Refining a nanobody against a bacterial DUF5666 domain

An acidic protein surface poses a problem of exchange: its carboxylates are already well served by water, and a binder must repay any water it displaces. The site considered here, on a bacterial DUF5666 domain-containing protein, mixes such groups with a few hydrophobic side chains across strands and loops. The binder is a 118-residue nanobody. All structures and outcomes below come from computation, and no affinity has been measured.

Target sequence: MTRRHVWILLAGAAALAVSGAGRAHHSFQATYDEEAEPIEIEGVVKELVWRNPHSFLRVDVTEADGSVETWVLEWASINQLSEAQLTRTTLLPGQQIVASGLPPRDSGYNRLLLREVTRPSDGWAWRGRVR

Starting nanobody: EVQLVESGGGLVQPGGSLRLSCAASDYSFSSYTMGWYRQAPGKGREFVAAIKYSGSTKYADSVKGRFTISRDNSKNTVYLQMNSLRAEDTAVYYCAAARAGRKTFDYWGQGTQVTVSS

Backbone model:
């Protein structure tokens, strides 16, 4: 009668936990529907995230059901925006804007790839392609 | 252009149930917020329920716990399950749609009558 049952468990692939957690660099085509008609939103600037490789504009949008949703508008690099004479203070929290851009392929996200943004208060505008 | 067609209305006794459906004619349905409104005779149109493109739901206080909104994007259809119906639920029920990010419902159906009577 053997009194020792030692089973060597195979150590699994725990070393793979490092992969995939970082920023996955998708083509815009994988994230946004470039063949869809651009959508337009209207809202209040929450934050301009000024960074590379892409800046983001966070906007509070009041939607038809009365809810307020934060939308994330993917924008250009700091270099591209600076060439258009934008700075990290060009759009400040509390400012009203109208924006349009390409919708995400997954409609469960409040995101767009920015094509145009205007500030009605002074007529400031930007139009372009983010790459 | 979006066309919305409601169905499933009818006459029901108090405490009964009905399920309303609203079929949309637009392939972009998955990006819409869908809503139900109702209007009793001589009264203004009243919010009942909404379901966002994200799946989040919102209800008027008068229907919470009794009504359930849901959607099936593969069928371009939104539903309103109405349980524990009361006489005050008697109204024409309208389906409404808004594109994501819009402040208003821009598209409306013709309505379906719900009558709760003993």
């Amino acid at each position: 009668m053997t009194r020792r049952h030692v089973w060597i468990l195979l150590a699994g692939a725990a070393a793979l936990a490092v992969s995939g957690a970082g920023r996955a660099h998708h083509s815009f085509q994988a994230t946004y529907d470039e063949e869809a008609e651009p959508i337009e939103i209207e809202g209040v600037v929450k934050e301009l995230v000024w960074r590379n490789p892409h800046s983001f504009l966070r906007v509070d949008v009041t939607e038809a059901d009365g809810s307020v949703e934060t939308w994330v508008l993917e924008w250009a690099s700091i270099n591209q925006l600076s060439e258009a004479q934008l700075t990290r203070t060009t759009l400040l929290p509390g400012q009203q804007i109208v924006a349009s851009g390409l919708p995400p392929r997954d409609s469960g996200y409040n995101r767009l790839l920015l094509r145009e943004v205007t500030r009605p208060s002074d007529g400031w505008a930007w139009r372009g392609r983010v790459r | 252009e979006v066309q919305l067609v409601e169905s499933g209305g009818g006459l029901v006794q108090p405490g009964g149930s009905l399920r309303l459906s609203c079929a949309a004619s637009d392939y972009s349905f998955s990006s819409y917020t869908m809503g139900w409104y109702r209007q009793a005779p001589g009264k203004g149109r009243e919010f009942v329920a909404a379901i966002k493109y994200s799946g989040s739901t919102k209800y008027a206080d008068s229907v919470k716990g009794r009504f359930t909104i849901s959607r099936d994007n593969s069928k371009n259809t939104v539903y309103l399950q109405m349980n524990s119906l009361r006489a005050e639920d008697t109204a024409v029920y309208y389906c409404a749609a808004a594109r994501a990010g819009r402040k208003t419902f821009d598209y409306w159906g013709q309505g379906t009558q719900v009558t709760v009577s003993s």

Residues are numbered sequentially along each chain, without an antibody numbering scheme. In the starting model, the binder's CDR2 uses K52 to form salt bridges with target E63 and E69, Y53 to hydrogen-bond with target E63 and N110, and K58 to reach the backbone of target D65. CDR3 lies against target E42, E63, A64 and W71, while CDR1 touches target S107. Every swap is made in the binder, and each design is compared with the parent, the best design so far.

S54W+T104N may leave the binder less potent than the parent, by prediction. In CDR2, S54 only grazes target S107 and G108, and the much larger tryptophan does no more than graze G108 and N110. CDR3 position 104 stays marginal to target A64. Meanwhile, binder Y53 loses its hydrogen bond and packing with target E63, so the added bulk may disturb its neighbor for little return. The parent stays.

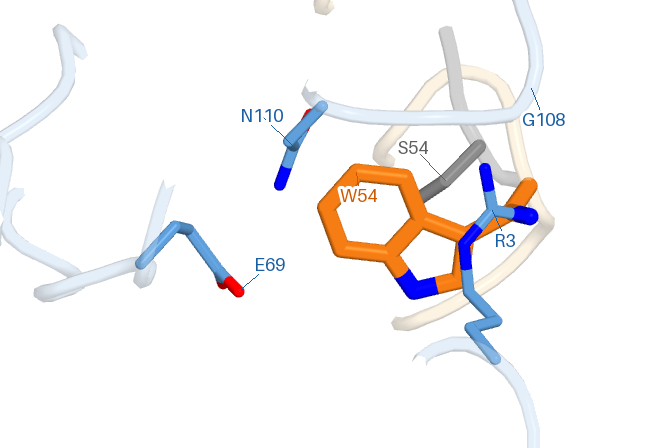
S54W is shown with target R3, E69, G108 and N110, with the old side chain gray, the new one orange and target residues blue. In every panel, a dashed line is a polar contact in that particular model; the description keeps to bonds found in a majority of the models.

G101K+R102T renders the binder far less potent in the prediction. In the parent, these CDR3 residues bind through their backbones, G101 to target E63 and R102 to target A64. The variant has no reliable docked pose, so its contacts cannot be read. Glycine may be needed for its small size or flexibility, but the two swaps are not separated here. Both are dropped.

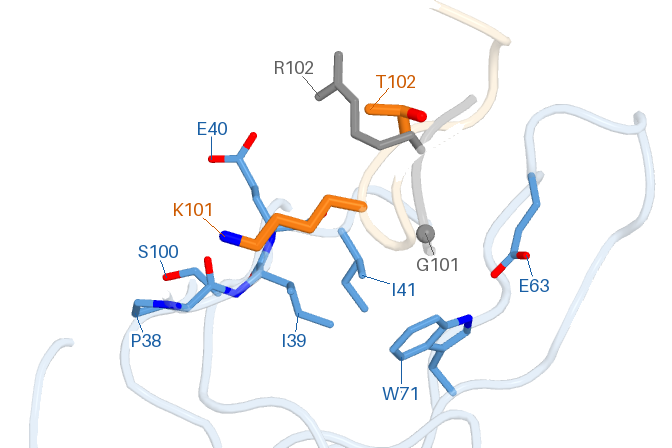
G101K+R102T is laid onto the parent's pose, near target I39, E40, I41, E63 and W71.

With T33N+A50G in place, the binder is predicted to underperform the parent by a wide margin. In CDR1, N33 turns a faint contact with target E63 into a hydrogen bond, while G50 in CDR2 gives up alanine's light touch on target D65. Binder Y53 loses its own hydrogen bond to E63, and binder S30 loses its bond to target S107. The new bond may simply displace an existing one, and the pair is discarded.

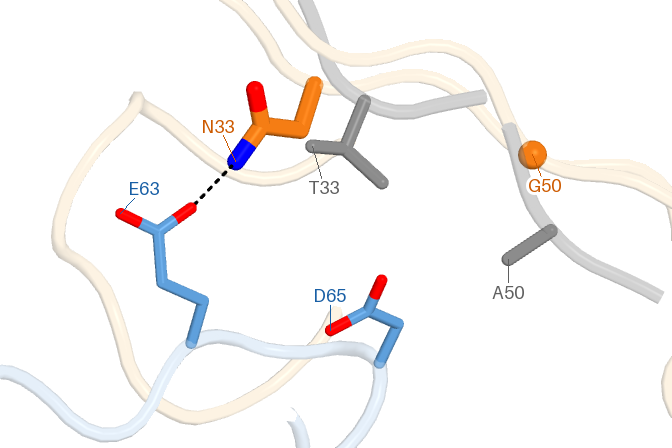
T33N+A50G is shown with target E63 and D65.

With Y53I+R102T installed, the design is expected to prove an inferior binder. Y53 packs against and hydrogen-bonds with target E63 and N110, whereas isoleucine, lacking the ring and hydroxyl, only brushes target S107 and G108. T102 keeps the backbone bond to target A64. That points to the missing tyrosine as the likelier cost here, and to G101K in the earlier loss of the pose. The parent is unchanged.

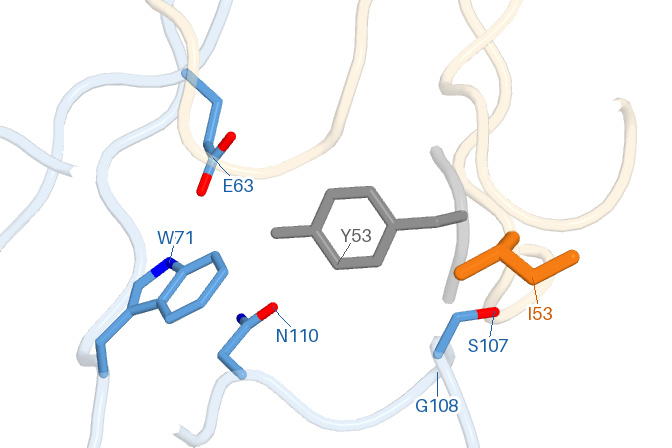
Y53I is shown with target E63, W71, S107, G108 and N110.

The S30R+S31N swaps enhance predicted affinity for the target. In CDR1, position 30 trades a backbone hydrogen bond to target S107 for a bond from arginine to the backbone of target R105. N31 packs against target I39, where serine only skimmed S107. Binder Y53 picks up a backbone bond to S107, although binder G101 loses its bond to target E63. The longer side chains plausibly broaden the interface, and this design becomes the parent.

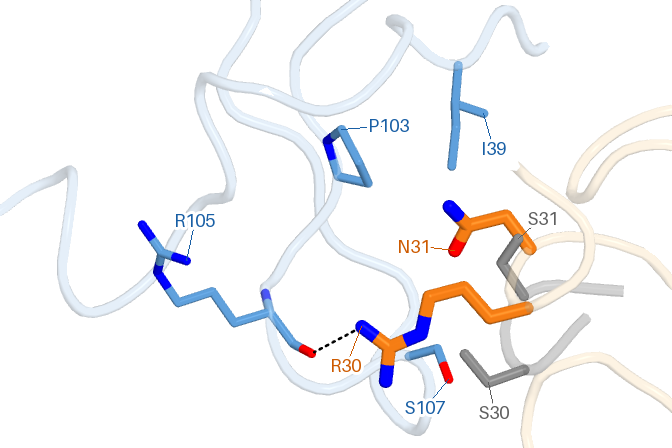
S30R+S31N is shown with target I39, P103, R105 and S107.

Against the target, R99K+K103D makes for an essentially unchanged binder in the model. Both positions lie in CDR3. Lysine at 99 preserves arginine's salt bridge with target E37. At 103, packing on target T62 fades to slight contact, while binder G101 regains its bond to target E63. Tolerating a charge reversal suggests that position 103 contributes little. Neither swap is kept.

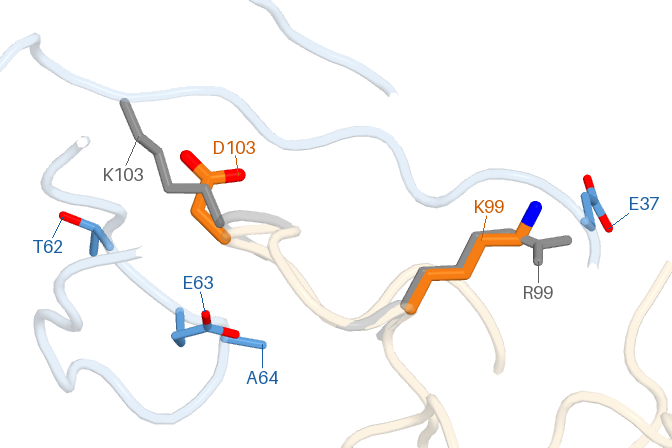
R99K+K103D is shown with target E37, T62, E63 and A64.

S54Y may make the binder much less potent, according to the prediction. Serine packs on target G108, and tyrosine extends this to S107. Elsewhere, however, binder N31 leaves target I39, and binder K52 loses its salt bridge with target E69 and its packing on D65. As with tryptophan, a large ring here seems to unsettle the surrounding interface, and this time the swap stands alone. Serine stays.

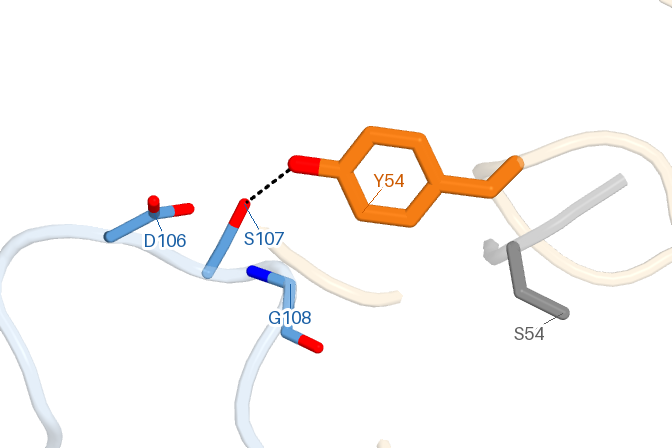
S54Y is shown with target D106, S107 and G108, with the old binder laid onto the new pose.

Y53Q+G101N renders the modelled binder far less potent. In the parent, Y53 packs on target E63, W71 and N110, and G101 sits lightly against target E40, I41, E42, V61, E63 and W71. The variant cannot be placed with confidence. Removing the ring and filling the space around glycine could each be responsible, and both swaps are rejected.

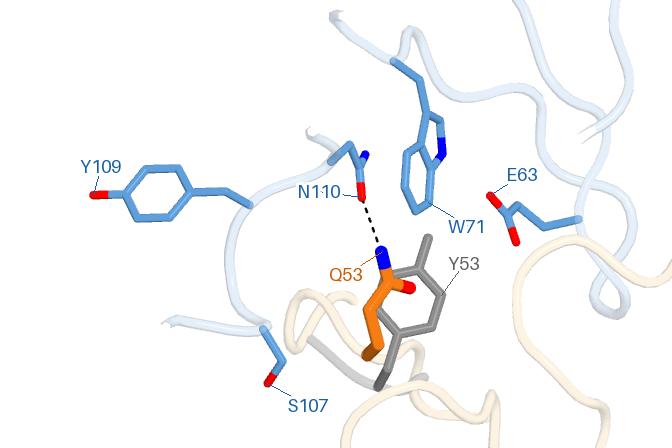
Y53Q is shown with target E63, W71, S107, Y109 and N110.

With F105N in place, the binder appears in the model to fall far behind the parent. This CDR3 phenylalanine packs on target A64, which asparagine scarcely reaches. Binder F47 and A50 gain packing on target D65, but binder N31 loses target I39 and Y53 loses its hydrogen bond to target E63. A small polar amide is probably a poor cover for alanine's methyl group, and the ring may also support the loop. F105 is retained.

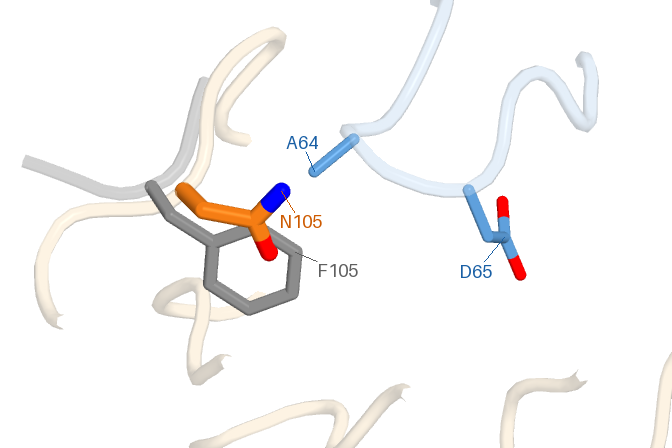
F105N is shown with target A64 and D65.

With N31I+G101H installed, the design is expected to be a markedly inferior binder. I31 packs on target S107 instead of I39, while H101 presses against target I39, I41 and W71. Binder Y53 loses its hold on target W71 and S107, and binder S54 comes away from target G108. Histidine may gain its contacts by wedging the partners apart, though the effect of N31I is not separable. The parent stands.

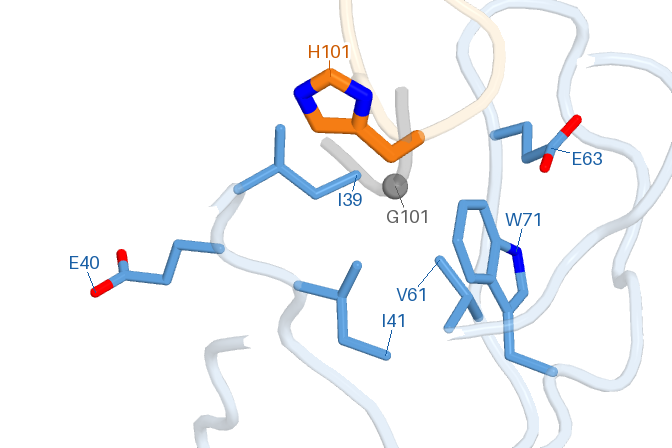
G101H is shown with target I39, E40, I41, V61, E63 and W71.

The K52L swap enhances computed affinity. This CDR2 lysine forms salt bridges with target E63, D65 and E69 and a hydrogen bond with S67. Leucine surrenders them all and simply packs against the three acidic residues. Binder Y53 shifts from target E63 toward Y109, while binder A50 gains packing on target D65 and R30 on target S107. Salt bridges must offset the cost of stripping water from charges, so leucine may be a cheaper fit against the carbon portions of these side chains. This design is the new parent.

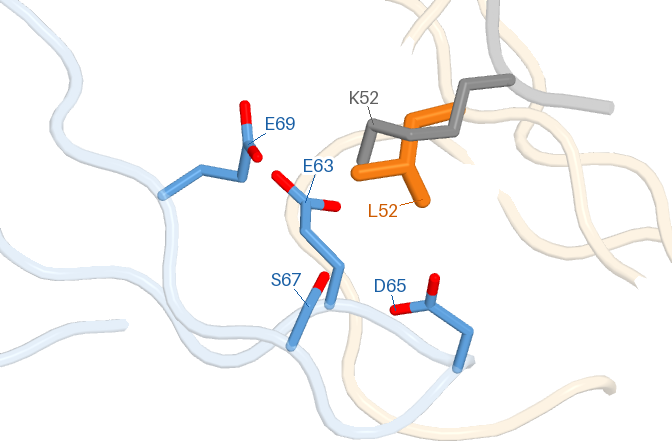
K52L is shown with target E63, D65, S67 and E69.

Against the target, T33S+G55R makes for a better predicted binder. S33 in CDR1 remains at the fringe of target E63 and loses threonine's faint touch on A64. R55 in CDR2 just reaches target S107, where glycine had no stable contact. The clearest change is indirect, a new hydrogen bond from binder S56 to target E69, and the contacts do not reveal which swap is responsible. Both are carried forward.

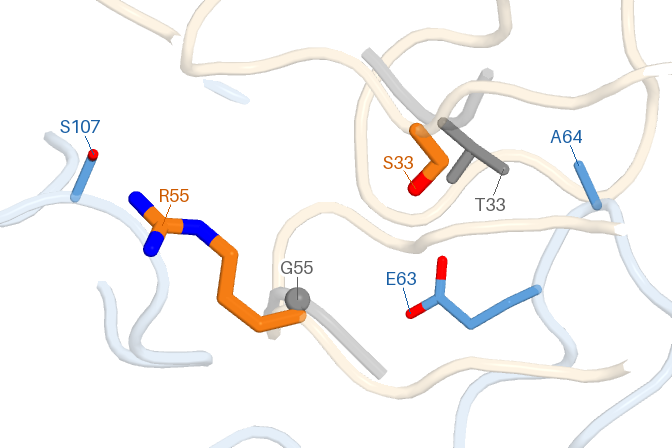
T33S+G55R is shown with target E63, A64 and S107.

A98V+G101K may leave the binder far less potent than the parent, the prediction indicates. In the parent's CDR3, A98 lies at the edge of target A64 and G101 makes its backbone bond to target E63. Again, no dependable pose emerges. Valine may contribute, but the repeated pattern suggests that position 101 has no room for a side chain. Neither swap survives.

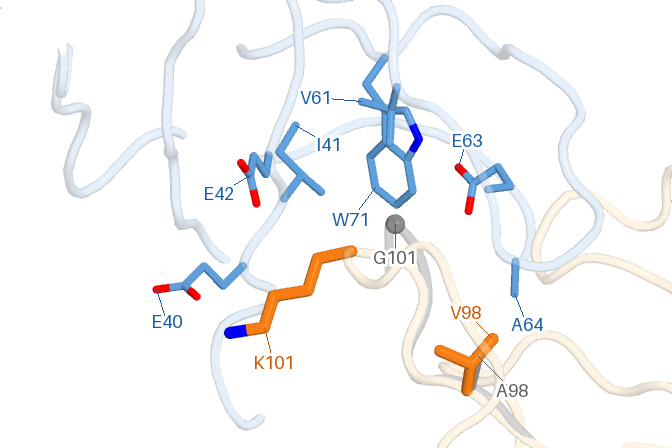
A98V+G101K is laid onto the parent's pose, near target E40, I41, E42, V61, E63, A64 and W71.

R30S+R55G renders the binder neither more nor less potent, as far as the prediction can tell. Restoring serine at 30 removes the salt bridge that arginine now makes with target D33, along with its packing on target S107. Glycine at 55 loses only a glancing contact with S107. Both arginines thus seem dispensable, hinting that their partner swaps, S31N and T33S, mattered more. The parent is kept.

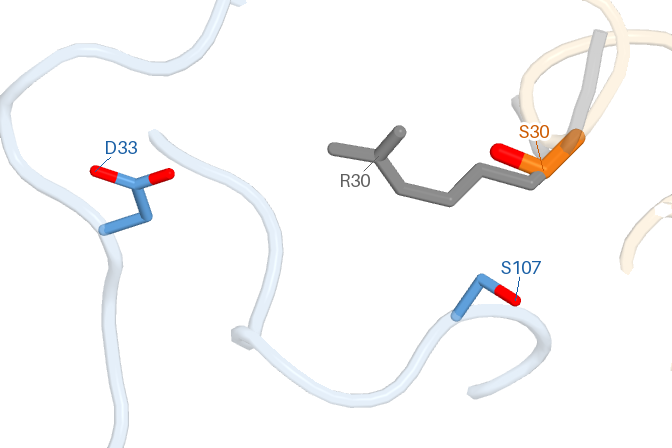
R30S is shown with target D33 and S107.

With R30V+T104K in place, the binder appears to match the parent in the model. Valine keeps the packing on target S107 without the salt bridge to D33, and lysine at 104, like threonine, hardly meets target A64. This again suggests that the salt bridge adds little, and the parent remains.

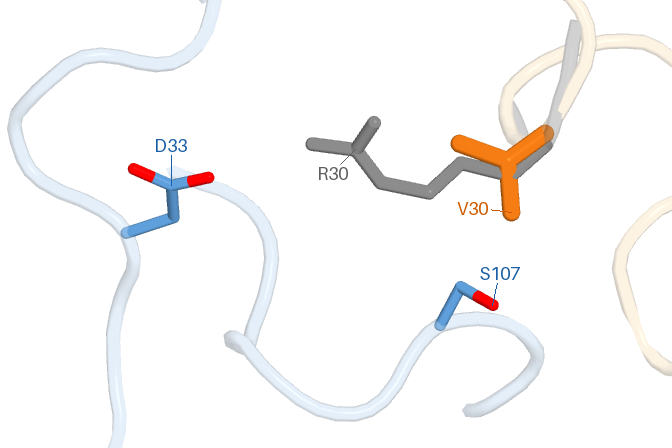
R30V is shown with target D33 and S107.

The best design overall carries S30R+S31N+T33S+K52L+G55R. It is predicted to bind far better than the starting nanobody, with a confidently modelled interface.

Final nanobody: EVQLVESGGGLVQPGGSLRLSCAASDYSFRNYSMGWYRQAPGKGREFVAAILYSRSTKYADSVKGRFTISRDNSKNTVYLQMNSLRAEDTAVYYCAAARAGRKTFDYWGQGTQVTVSS

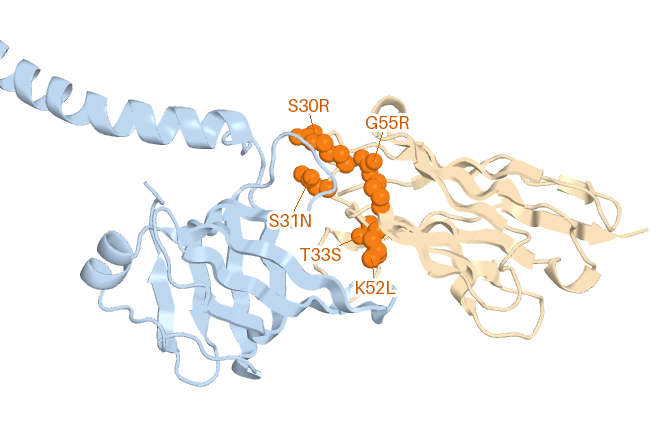
The final complex is shown with the target pale blue, the binder pale orange and the side chains that differ from the start as orange spheres.

For this target, the predictions favor close fit over added charge. In CDR2, they favor leucine at 52 against target E63, D65 and E69, and tyrosine at 53 against target W71 and the S107 to Y109 loop. Small serines at 54 and 56 hydrogen-bond with target E69, and K58 holds the backbone of target D65. In CDR3, they favor glycine at 101, whose backbone bonds with target E63, and phenylalanine at 105 over target A64, with A100 on target W71 and the backbone of 102 paired with A64. In CDR1, asparagine at 31 against target I39 and serine at 33 accompany the gains, although neither was tested alone.

Binder positions 30, 55, 99, 103 and 104 appear tolerant of the swaps tried in the neutral designs. The predictions argue against large rings at 54 and against giving up the ring at 105. They also disfavor replacing Y53 or G101, though those positions were only ever changed alongside another.